Biochemist: The target is a single-stranded DNA-binding protein from Microbacterium, possibly just one domain of it: MTDTITVAGTIATEPRLERTPTGVSVLKFRLASNLRKRDARTGEWVDLSTNWYAVSAYRRLAENAAQSLRKGTSVVVHGRLRIRDWESKDGQRGTSADLEADLLGSDLRFGTSVYTKNIRAVEPPREATPRHEPADDSPQRGAESGAADDWAAVGVGAGQTPF

The starting design is an 82-residue minibinder: DAALEQELRDMAEFMADQFVRRFGPGLDKQAAFDYFLAEFRKIGPEGLARNSPEANMPEFKNAEDANRYFEREARERARRRQ

Predicted complex (target, then binder):
Amino acid sequence: MTDTITVAGTIATEPRLERTPTGVSVLKFRLASNLRKRDARTGEWVDLSTNWYAVSAYRRLAENAAQSLRKGTSVVVHGRLRIRDWESKDGQRGTSADLEADLLGSDLRFGTSVYTKNIRAVEPPREATPRHEPADDSPQRGAESGAADDWAAVGVGAGQTPF
Amino acid sequence: DAALEQELRDMAEFMADQFVRRFGPGLDKQAAFDYFLAEFRKIGPEGLARNSPEANMPEFKNAEDANRYFEREARERARRRQ
Repeated sequence: MTDTITVAGTIATEPRLERTPTGVSVLKFRLASNLRKRDARTGEWVDLSTNWYAVSAYRRLAENAAQSLRKGTSVVVHGRLRIRDWESKDGQRGTSADLEADLLGSDLRFGTSVYTKNIRAVEPPREATPRHEPADDSPQRGAESGAADDWAAVGVGAGQTPF
Repeated sequence: DAALEQELRDMAEFMADQFVRRFGPGLDKQAAFDYFLAEFRKIGPEGLARNSPEANMPEFKNAEDANRYFEREARERARRRQ
């Protein structure tokens, strides 16, 4: 019934966080996915084509992605694909690929990221894990090295885990 | 509208940046940007599918080859405005 795909690419437009008429958060951006091959003559990578996707995300995913992802970020999107036909005012016709994201993540082949968990109300202080080290409830965990923590911002632990 | 126009400009800048990375600093980035912006405007607000503007471009050997293509296309756009 619903086609699903996974696409790796680059966010080519600044993500816009908006609200639907019913108050639901929605994030929209254009994703560029390049097909590339290595030129046998020169050994250099050449672009064959770019596929463009109109990506949308909703609710908590939209809000988290708006804080995490920017124009230029390399990402992997897993979601539901719709192919739409369109026609411009000038009579041009084409097909758009609309991708409703179920999962979004930075593509760590091309960069690093810092992960911060959302706060949950059921048992809020127990997201920290002590198994790497005898960590207290201090949630400021930046580095996993054995070095001393240097967090200036203590008490933001709901967004940080040691592992 | 202004949000759509900024989106098209962002897409054109993305393509122009890719060309500069591929062909080096000798590529005329502004000419590439103008070309892609014009092409994206033809498609309108719904965006692209598989037929990206570069799919119909010839293969370029170097920056000068690409620059000649972008210059020729700019001249054709100028003629069409008349």

Where do they meet?

Structural biologist: The structures and binding effects are all computed, not measured, and may be mistaken. The binder lies across the target's strands. Its Met11, Phe14 and Met15 in helix 1, Phe40 in helix 2 and Leu48 in the following loop gather around target Trp52. Binder Glu7 and Asp10 form salt bridges with target Arg30 and Lys71, respectively, while the loop also reaches target Trp86 and Thr50.

Biochemist: Give a verdict on mutating the binder's phenylalanine 40 to valine and serine 52 to histidine: tighter, looser or the same?

Structural biologist: Looser, as predicted. Valine falls short of target Trp52, and histidine loses serine's hydrogen bond to the backbone of target Thr50. Binder Glu54 also lets go of that backbone and of target Ser49. Either mutation could be responsible.

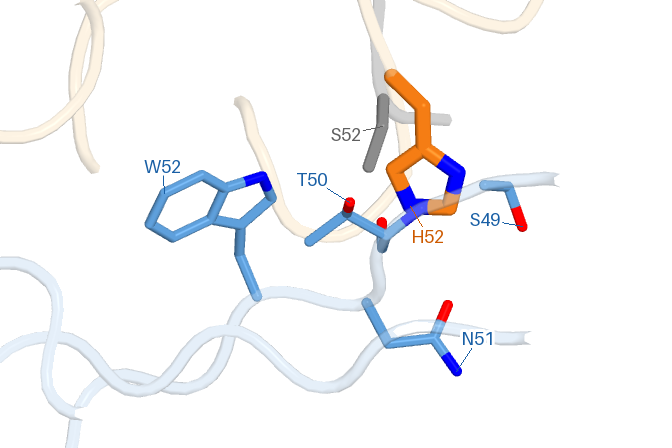
Serine 52 to histidine near target Thr50 and Trp52, with the old side chain gray, the new one orange and target residues blue. The close-ups each come from a single predicted structure, whose polar contacts are dashed; a bond that most other predictions lack is treated as absent in the text.

Biochemist: Is methionine 11 to isoleucine, with phenylalanine 14 to leucine, deleterious to binding?

Structural biologist: Yes, severely, by prediction. In the starting design, Met11 rests against target Arg30 and Trp52, and Phe14 covers target Thr10, Ala12, Ala32 and Trp52. The variant cannot be placed reliably. Both replacements are hydrophobic, which suggests that shape matters at one or both positions.

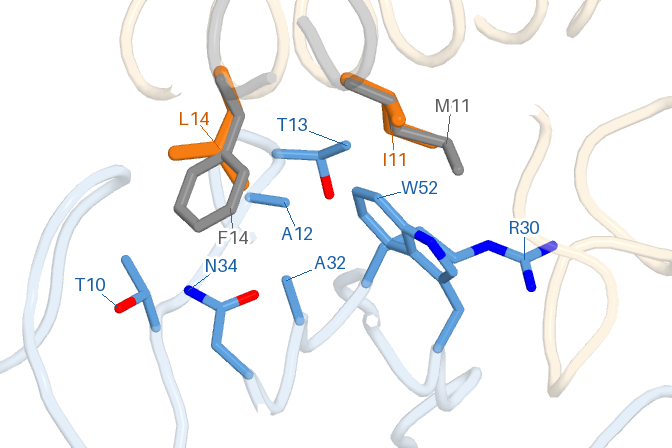
Methionine 11 to isoleucine and phenylalanine 14 to leucine beside target Ala12, Arg30, Ala32 and Trp52.

Biochemist: Which way does affinity move with methionine 11 to aspartate and isoleucine 43 to aspartate?

Structural biologist: Sharply downward in the prediction, with no dependable binding geometry. Met11 touches target Trp52, and loop residue Ile43 touches target Trp86. Burying a short, charged side chain against either ring would probably cost more in lost hydration than it returns.

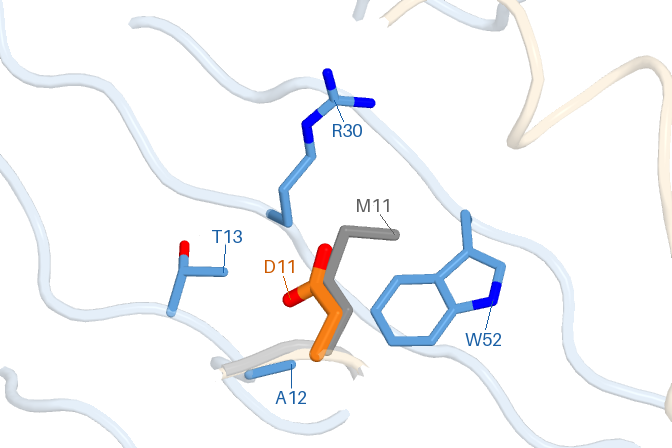
Methionine 11 to aspartate, laid onto the earlier design's pose, near target Arg30 and Trp52.

Biochemist: True or false: aspartate 10 to phenylalanine with methionine 15 to lysine makes a weaker binder.

Structural biologist: True, it is predicted to be far weaker, and its placement is uncertain. Phenylalanine cannot keep Asp10's salt bridge to target Lys71, and lysine brings a charge where Met15 meets target Trp52. Both are plausible costs.

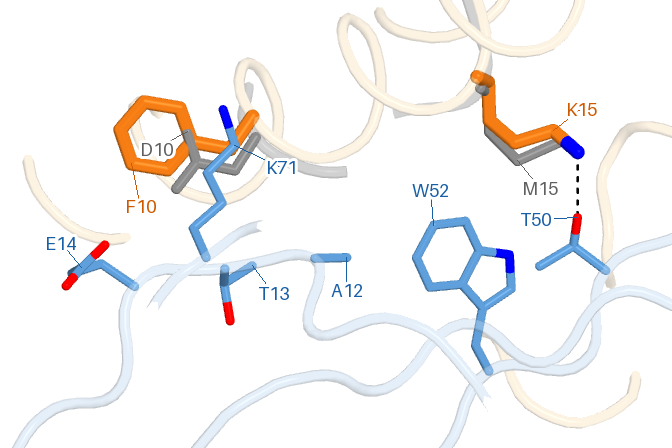
Aspartate 10 to phenylalanine and methionine 15 to lysine near target Thr13, Trp52 and Lys71.

Biochemist: What is the verdict on aspartate 10 to leucine with arginine 22 to alanine?

Structural biologist: Much looser predicted binding, with no convincing complex. Arg22, farther along helix 1, only grazes target Val46 and Asp47, whereas Asp10 touches target Thr13 and pairs with Lys71. I suspect the lost charge pair, though neither mutation appears alone.

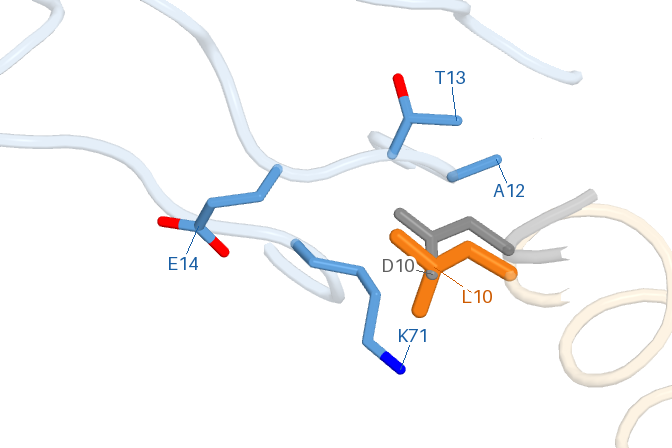
Aspartate 10 to leucine beside target Thr13 and Lys71.

Biochemist: Does phenylalanine 14 to lysine, with glutamate 46 to valine, harm binding?

Structural biologist: Yes, the computed harm is large, and the new contacts are uncertain. Lysine seems ill suited to the uncharged patch around target Ala12 and Ala32 that Phe14's ring covers. Valine may also be too short to reach target Trp86 as loop residue Glu46 does.

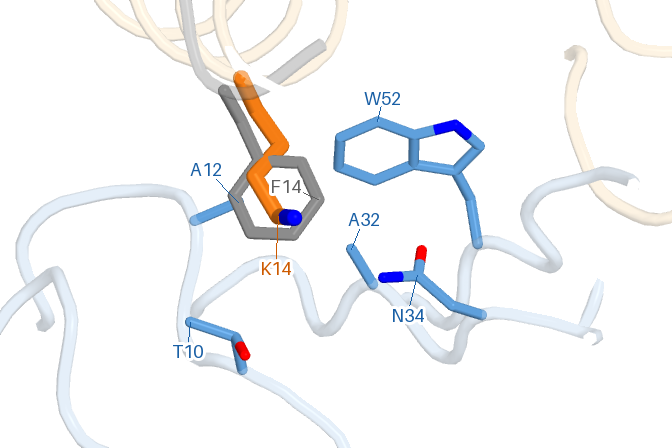
Phenylalanine 14 to lysine among target Thr10, Ala12, Ala32 and Trp52.

Biochemist: Where does affinity go when aspartate 10 to leucine is paired with phenylalanine 14 to leucine?

Structural biologist: Steeply downward, the prediction says, again without a trustworthy arrangement. This removes both the charge facing target Lys71 and the ring facing target Trp52. Each mutation has now fared badly with different partners, which casts suspicion on both without separating them.

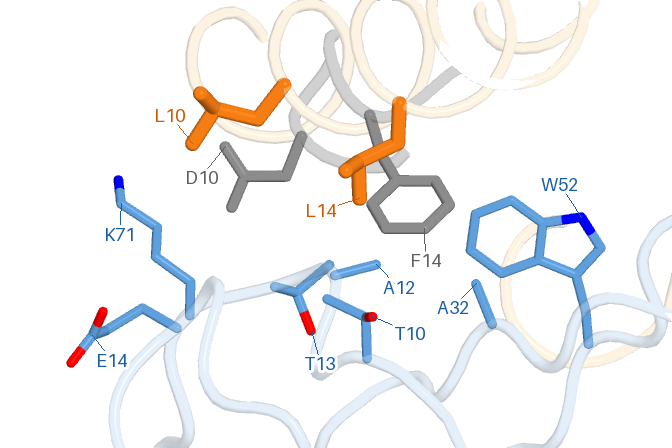
Aspartate 10 to leucine and phenylalanine 14 to leucine near target Ala32, Trp52 and Lys71.

Biochemist: True or false: methionine 11 to phenylalanine with glutamate 46 to glutamine weakens binding.

Structural biologist: True, predicted binding is far weaker, and no clear docking emerges. Flexible methionine may fit against target Arg30 and Trp52 in a way a rigid ring cannot. Glutamine preserves Glu46's size beside target Trp86, but losing the charge could matter too. The starting design remains the best so far.

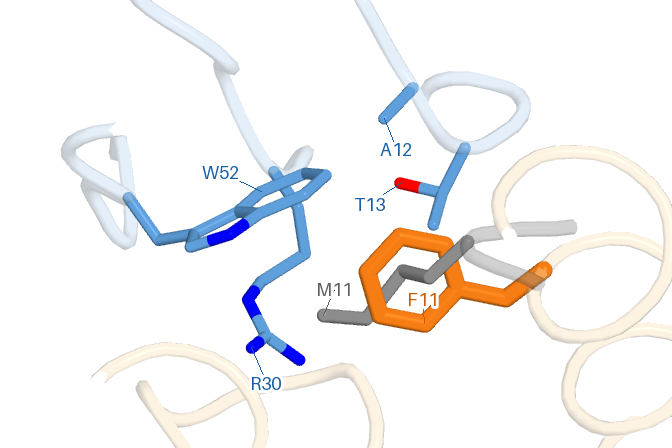
Methionine 11 to phenylalanine beside target Arg30 and Trp52.

Biochemist: Tighter, looser or the same with leucine 48 to alanine and serine 52 to phenylalanine?

Structural biologist: Tighter, by prediction. Ala48 keeps leucine's contact with target Trp52 and adds a hydrogen bond from its backbone to target Arg30. Phe52 trades serine's bond to target Thr50 for a backbone hydrogen bond to target Trp52. In helix 1, Glu7 gains a salt bridge to target Arg16, Met15 reaches target Thr50, and Gln18 meets target Asp47. Perhaps the altered loop lets the helix settle better. Both mutations carry forward into the best design so far.

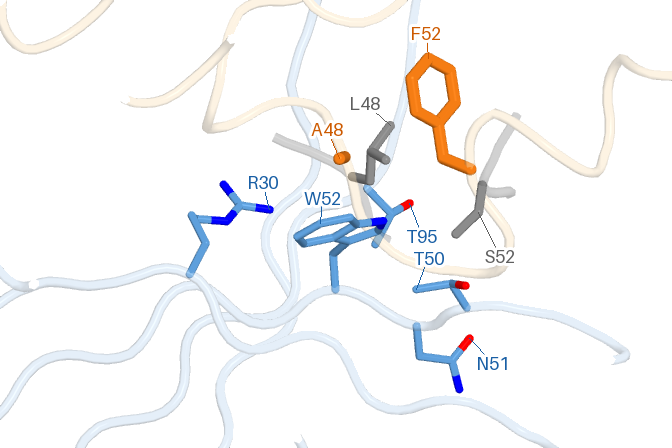
Leucine 48 to alanine and serine 52 to phenylalanine near target Arg30, Thr50 and Trp52.

Biochemist: On that background, is phenylalanine 52 to asparagine with glutamate 73 to glutamine deleterious?

Structural biologist: No, it is predicted to be highly advantageous. The local contacts don't explain why: Asn52 loses the bond to target Trp52 and only brushes target Thr50, while position 73, in helix 3, makes no lasting contact before or after. The binder shifts, however. Its Arg22 now lies against target Asp47 and Ser49 and hydrogen-bonds to the backbone of target Leu48. Binder Gln18 gives up target Asp47 and Thr50, and Ile43 eases off target Trp86. The new seating may account for the gain. With both mutations kept, this becomes the best design so far.

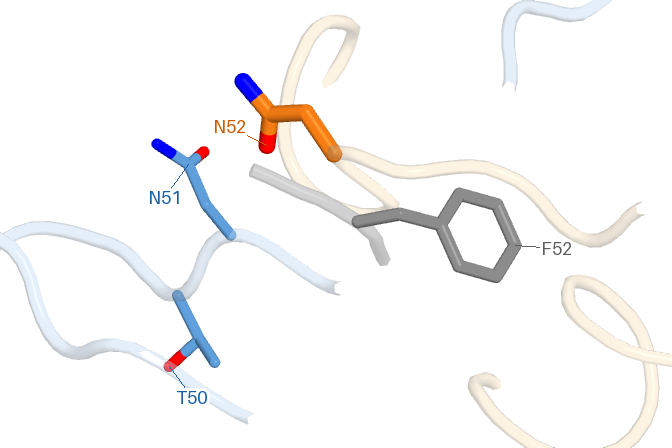
Phenylalanine 52 to asparagine beside target Thr50 and Asn51.

Biochemist: From there, which direction does affinity take with alanine 3 to aspartate and phenylalanine 14 to serine?

Structural biologist: Far downward, as computed, leaving no reliable placement. Ala3, early in helix 1, touches target Arg16, where an acid might seem welcome. But small, polar serine cannot cover target Ala12, Ala32 and Trp52 as Phe14 does. That is the likelier cost, given the other designs that replace this ring.

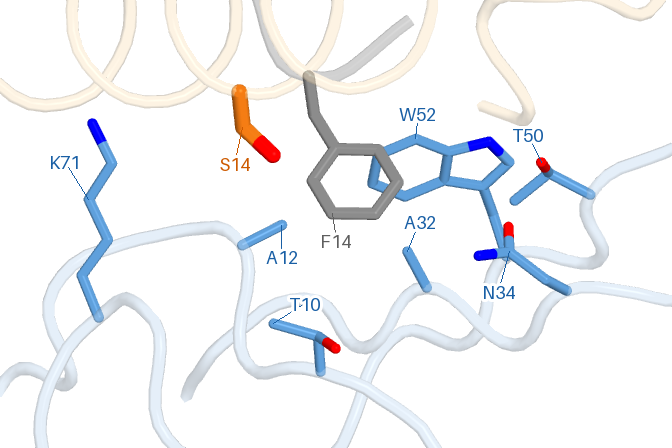
Phenylalanine 14 to serine near target Thr10, Ala12, Ala32 and Trp52.

Biochemist: True or false: glycine 44 to threonine with alanine 48 to histidine gives a weaker binder.

Structural biologist: True, it is modelled as weaker than the best design so far. In the loop, Thr44 presses against target Trp86, which glycine only skims, and His48 adds target Arg84 to alanine's contact with Trp86. Yet binder Arg22 loses its contact with target Ser49 and a hydrogen bond to target Thr50. Extra loop bulk may unsettle helix 1.

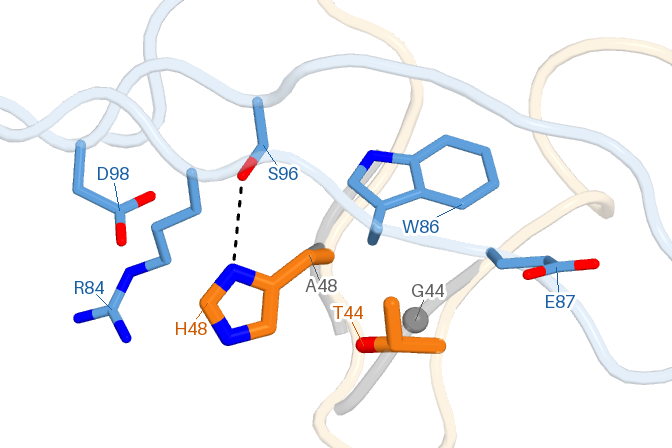
Glycine 44 to threonine and alanine 48 to histidine near target Arg84 and Trp86.

Biochemist: Your verdict on alanine 48 to tryptophan with alanine 49 to tyrosine?

Structural biologist: Much looser, in the prediction. Trp48 lies against target Arg84 as well as Trp86, and Tyr49 leans on target Arg30, which alanine hardly reaches. But binder Gly47 loses its backbone hydrogen bond to Arg30, and binder Arg22 again parts from target Ser49 and Thr50. The large rings seem to gain packing at the expense of polar contacts.

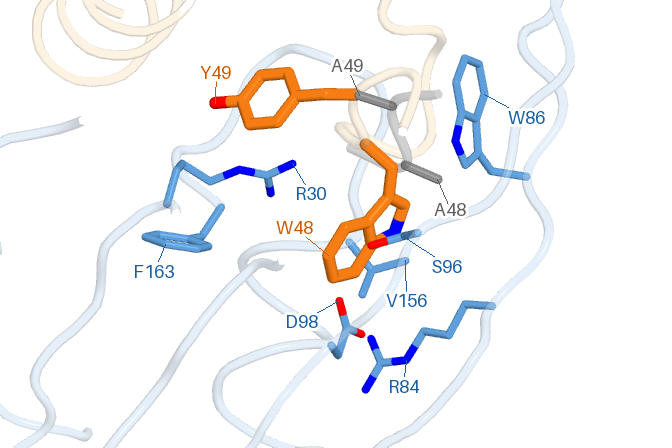
Alanine 48 to tryptophan and alanine 49 to tyrosine near target Arg30, Arg84 and Trp86.

Biochemist: Is methionine 11 to glutamate, with glutamate 54 to asparagine, bad for binding?

Structural biologist: Yes, the expected loss is large, with no well-defined complex. Glutamate might pair with target Arg30, but it would also put a charge where Met11 covers target Trp52. The shorter asparagine may also disturb loop residue Glu54's contact with target Ser49 and its hydrogen bond to the backbone of target Thr50.

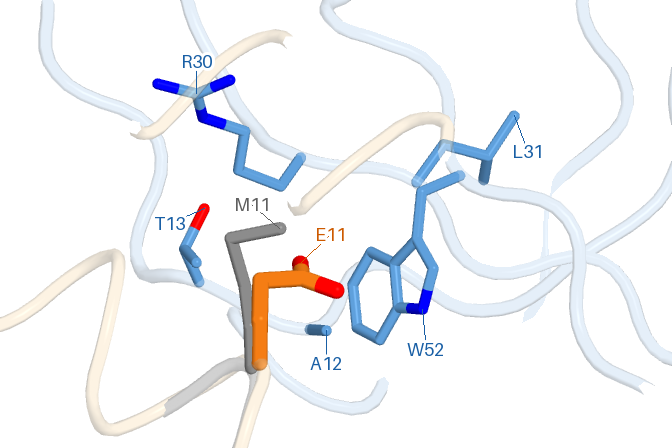
Methionine 11 to glutamate, laid onto the earlier design's pose, beside target Arg30 and Trp52.

Biochemist: How does affinity move with alanine 49 to glutamate and arginine 50 to phenylalanine?

Structural biologist: Predicted affinity drops a long way. Unlike the lightly engaged alanine, Glu49 forms a salt bridge with target Arg84 and nestles against target Trp86 and Ser96. Phe50, though, turns to target Arg30 and Trp52, abandoning arginine's contact with Trp86 and its hydrogen bond to the backbone of target Arg93. Binder Ala48 also leaves Trp86, and binder Arg22 leaves target Ser49 and Thr50. The gains apparently cannot cover those losses.

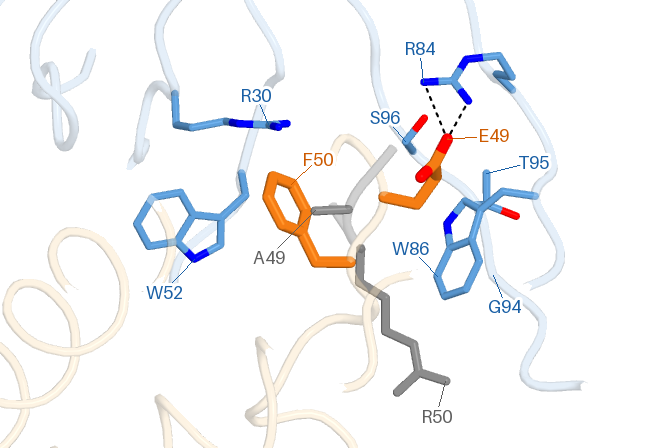
Alanine 49 to glutamate and arginine 50 to phenylalanine among target Arg30, Trp52, Arg84 and Trp86.

Biochemist: True or false: phenylalanine 40 to aspartate with isoleucine 43 to serine weakens the binder.

Structural biologist: True, it is computed to bind far more weakly. Asp40 loses the ring's contact with target Trp52, as valine does. Ser43 engages target Trp86 more than isoleucine does here, but binder Ala48 slips off that ring. The hydrogen bonds from binder Gly47 to target Arg30 and from binder Arg50 to target Arg93 also disappear. Removing these hydrophobic side chains may leave the loop poorly supported.

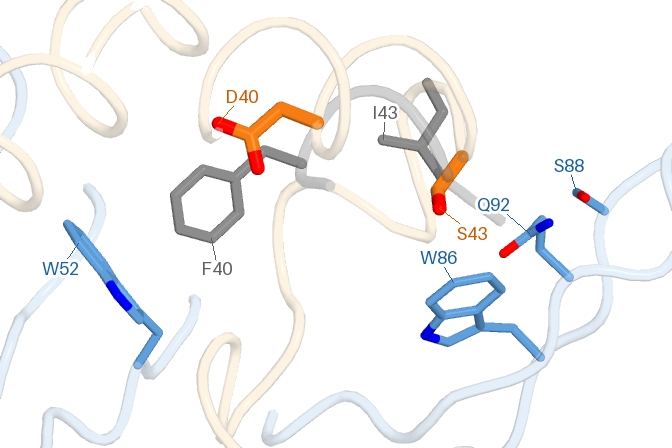
Phenylalanine 40 to aspartate and isoleucine 43 to serine near target Trp52 and Trp86.

Biochemist: Which design is best overall?

Structural biologist: The one carrying leucine 48 to alanine, serine 52 to asparagine (by way of phenylalanine) and glutamate 73 to glutamine. It is predicted to bind far better than the start, with a confidently modelled interface.

Its sequence is: DAALEQELRDMAEFMADQFVRRFGPGLDKQAAFDYFLAEFRKIGPEGAARNNPEANMPEFKNAEDANRYFERQARERARRRQ

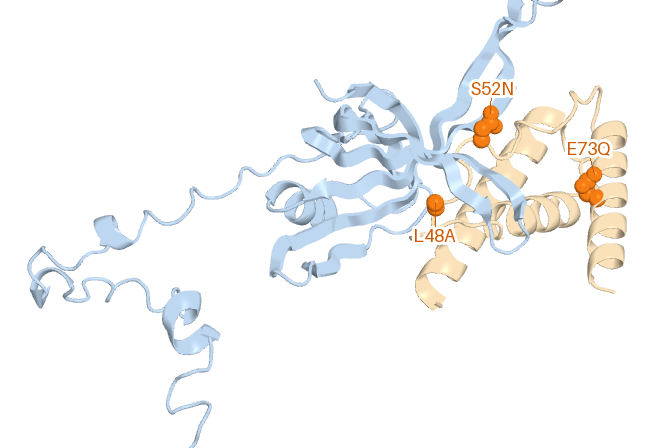
The whole final complex, with the target pale blue, the binder pale orange and side chains that differ from the start as orange spheres.

Biochemist: So what does this target want from a binder?

Structural biologist: The predictions favor a closely fitted hydrophobic cluster around target Trp52, with flexible methionines at binder positions 11 and 15 and aromatic rings at 14 and 40. Around it, they favor acids at 7 and 10, facing target Arg16, Arg30 and Lys71, with binder Arg22 and Glu54 hydrogen-bonding along the target strand that carries Thr50. In the binder's loop, they prefer small residues at 44, 48 and 49, arginine at 50 against target Trp86, and asparagine at 52, though its benefit cannot be separated from that of Gln73.

Because the mutations come in pairs, each preference is an inference. Together, the predictions argue against charging or reshaping the hydrophobic cluster, removing the acid at 10, or enlarging loop residues to win local contacts at the cost of hydrogen bonds elsewhere.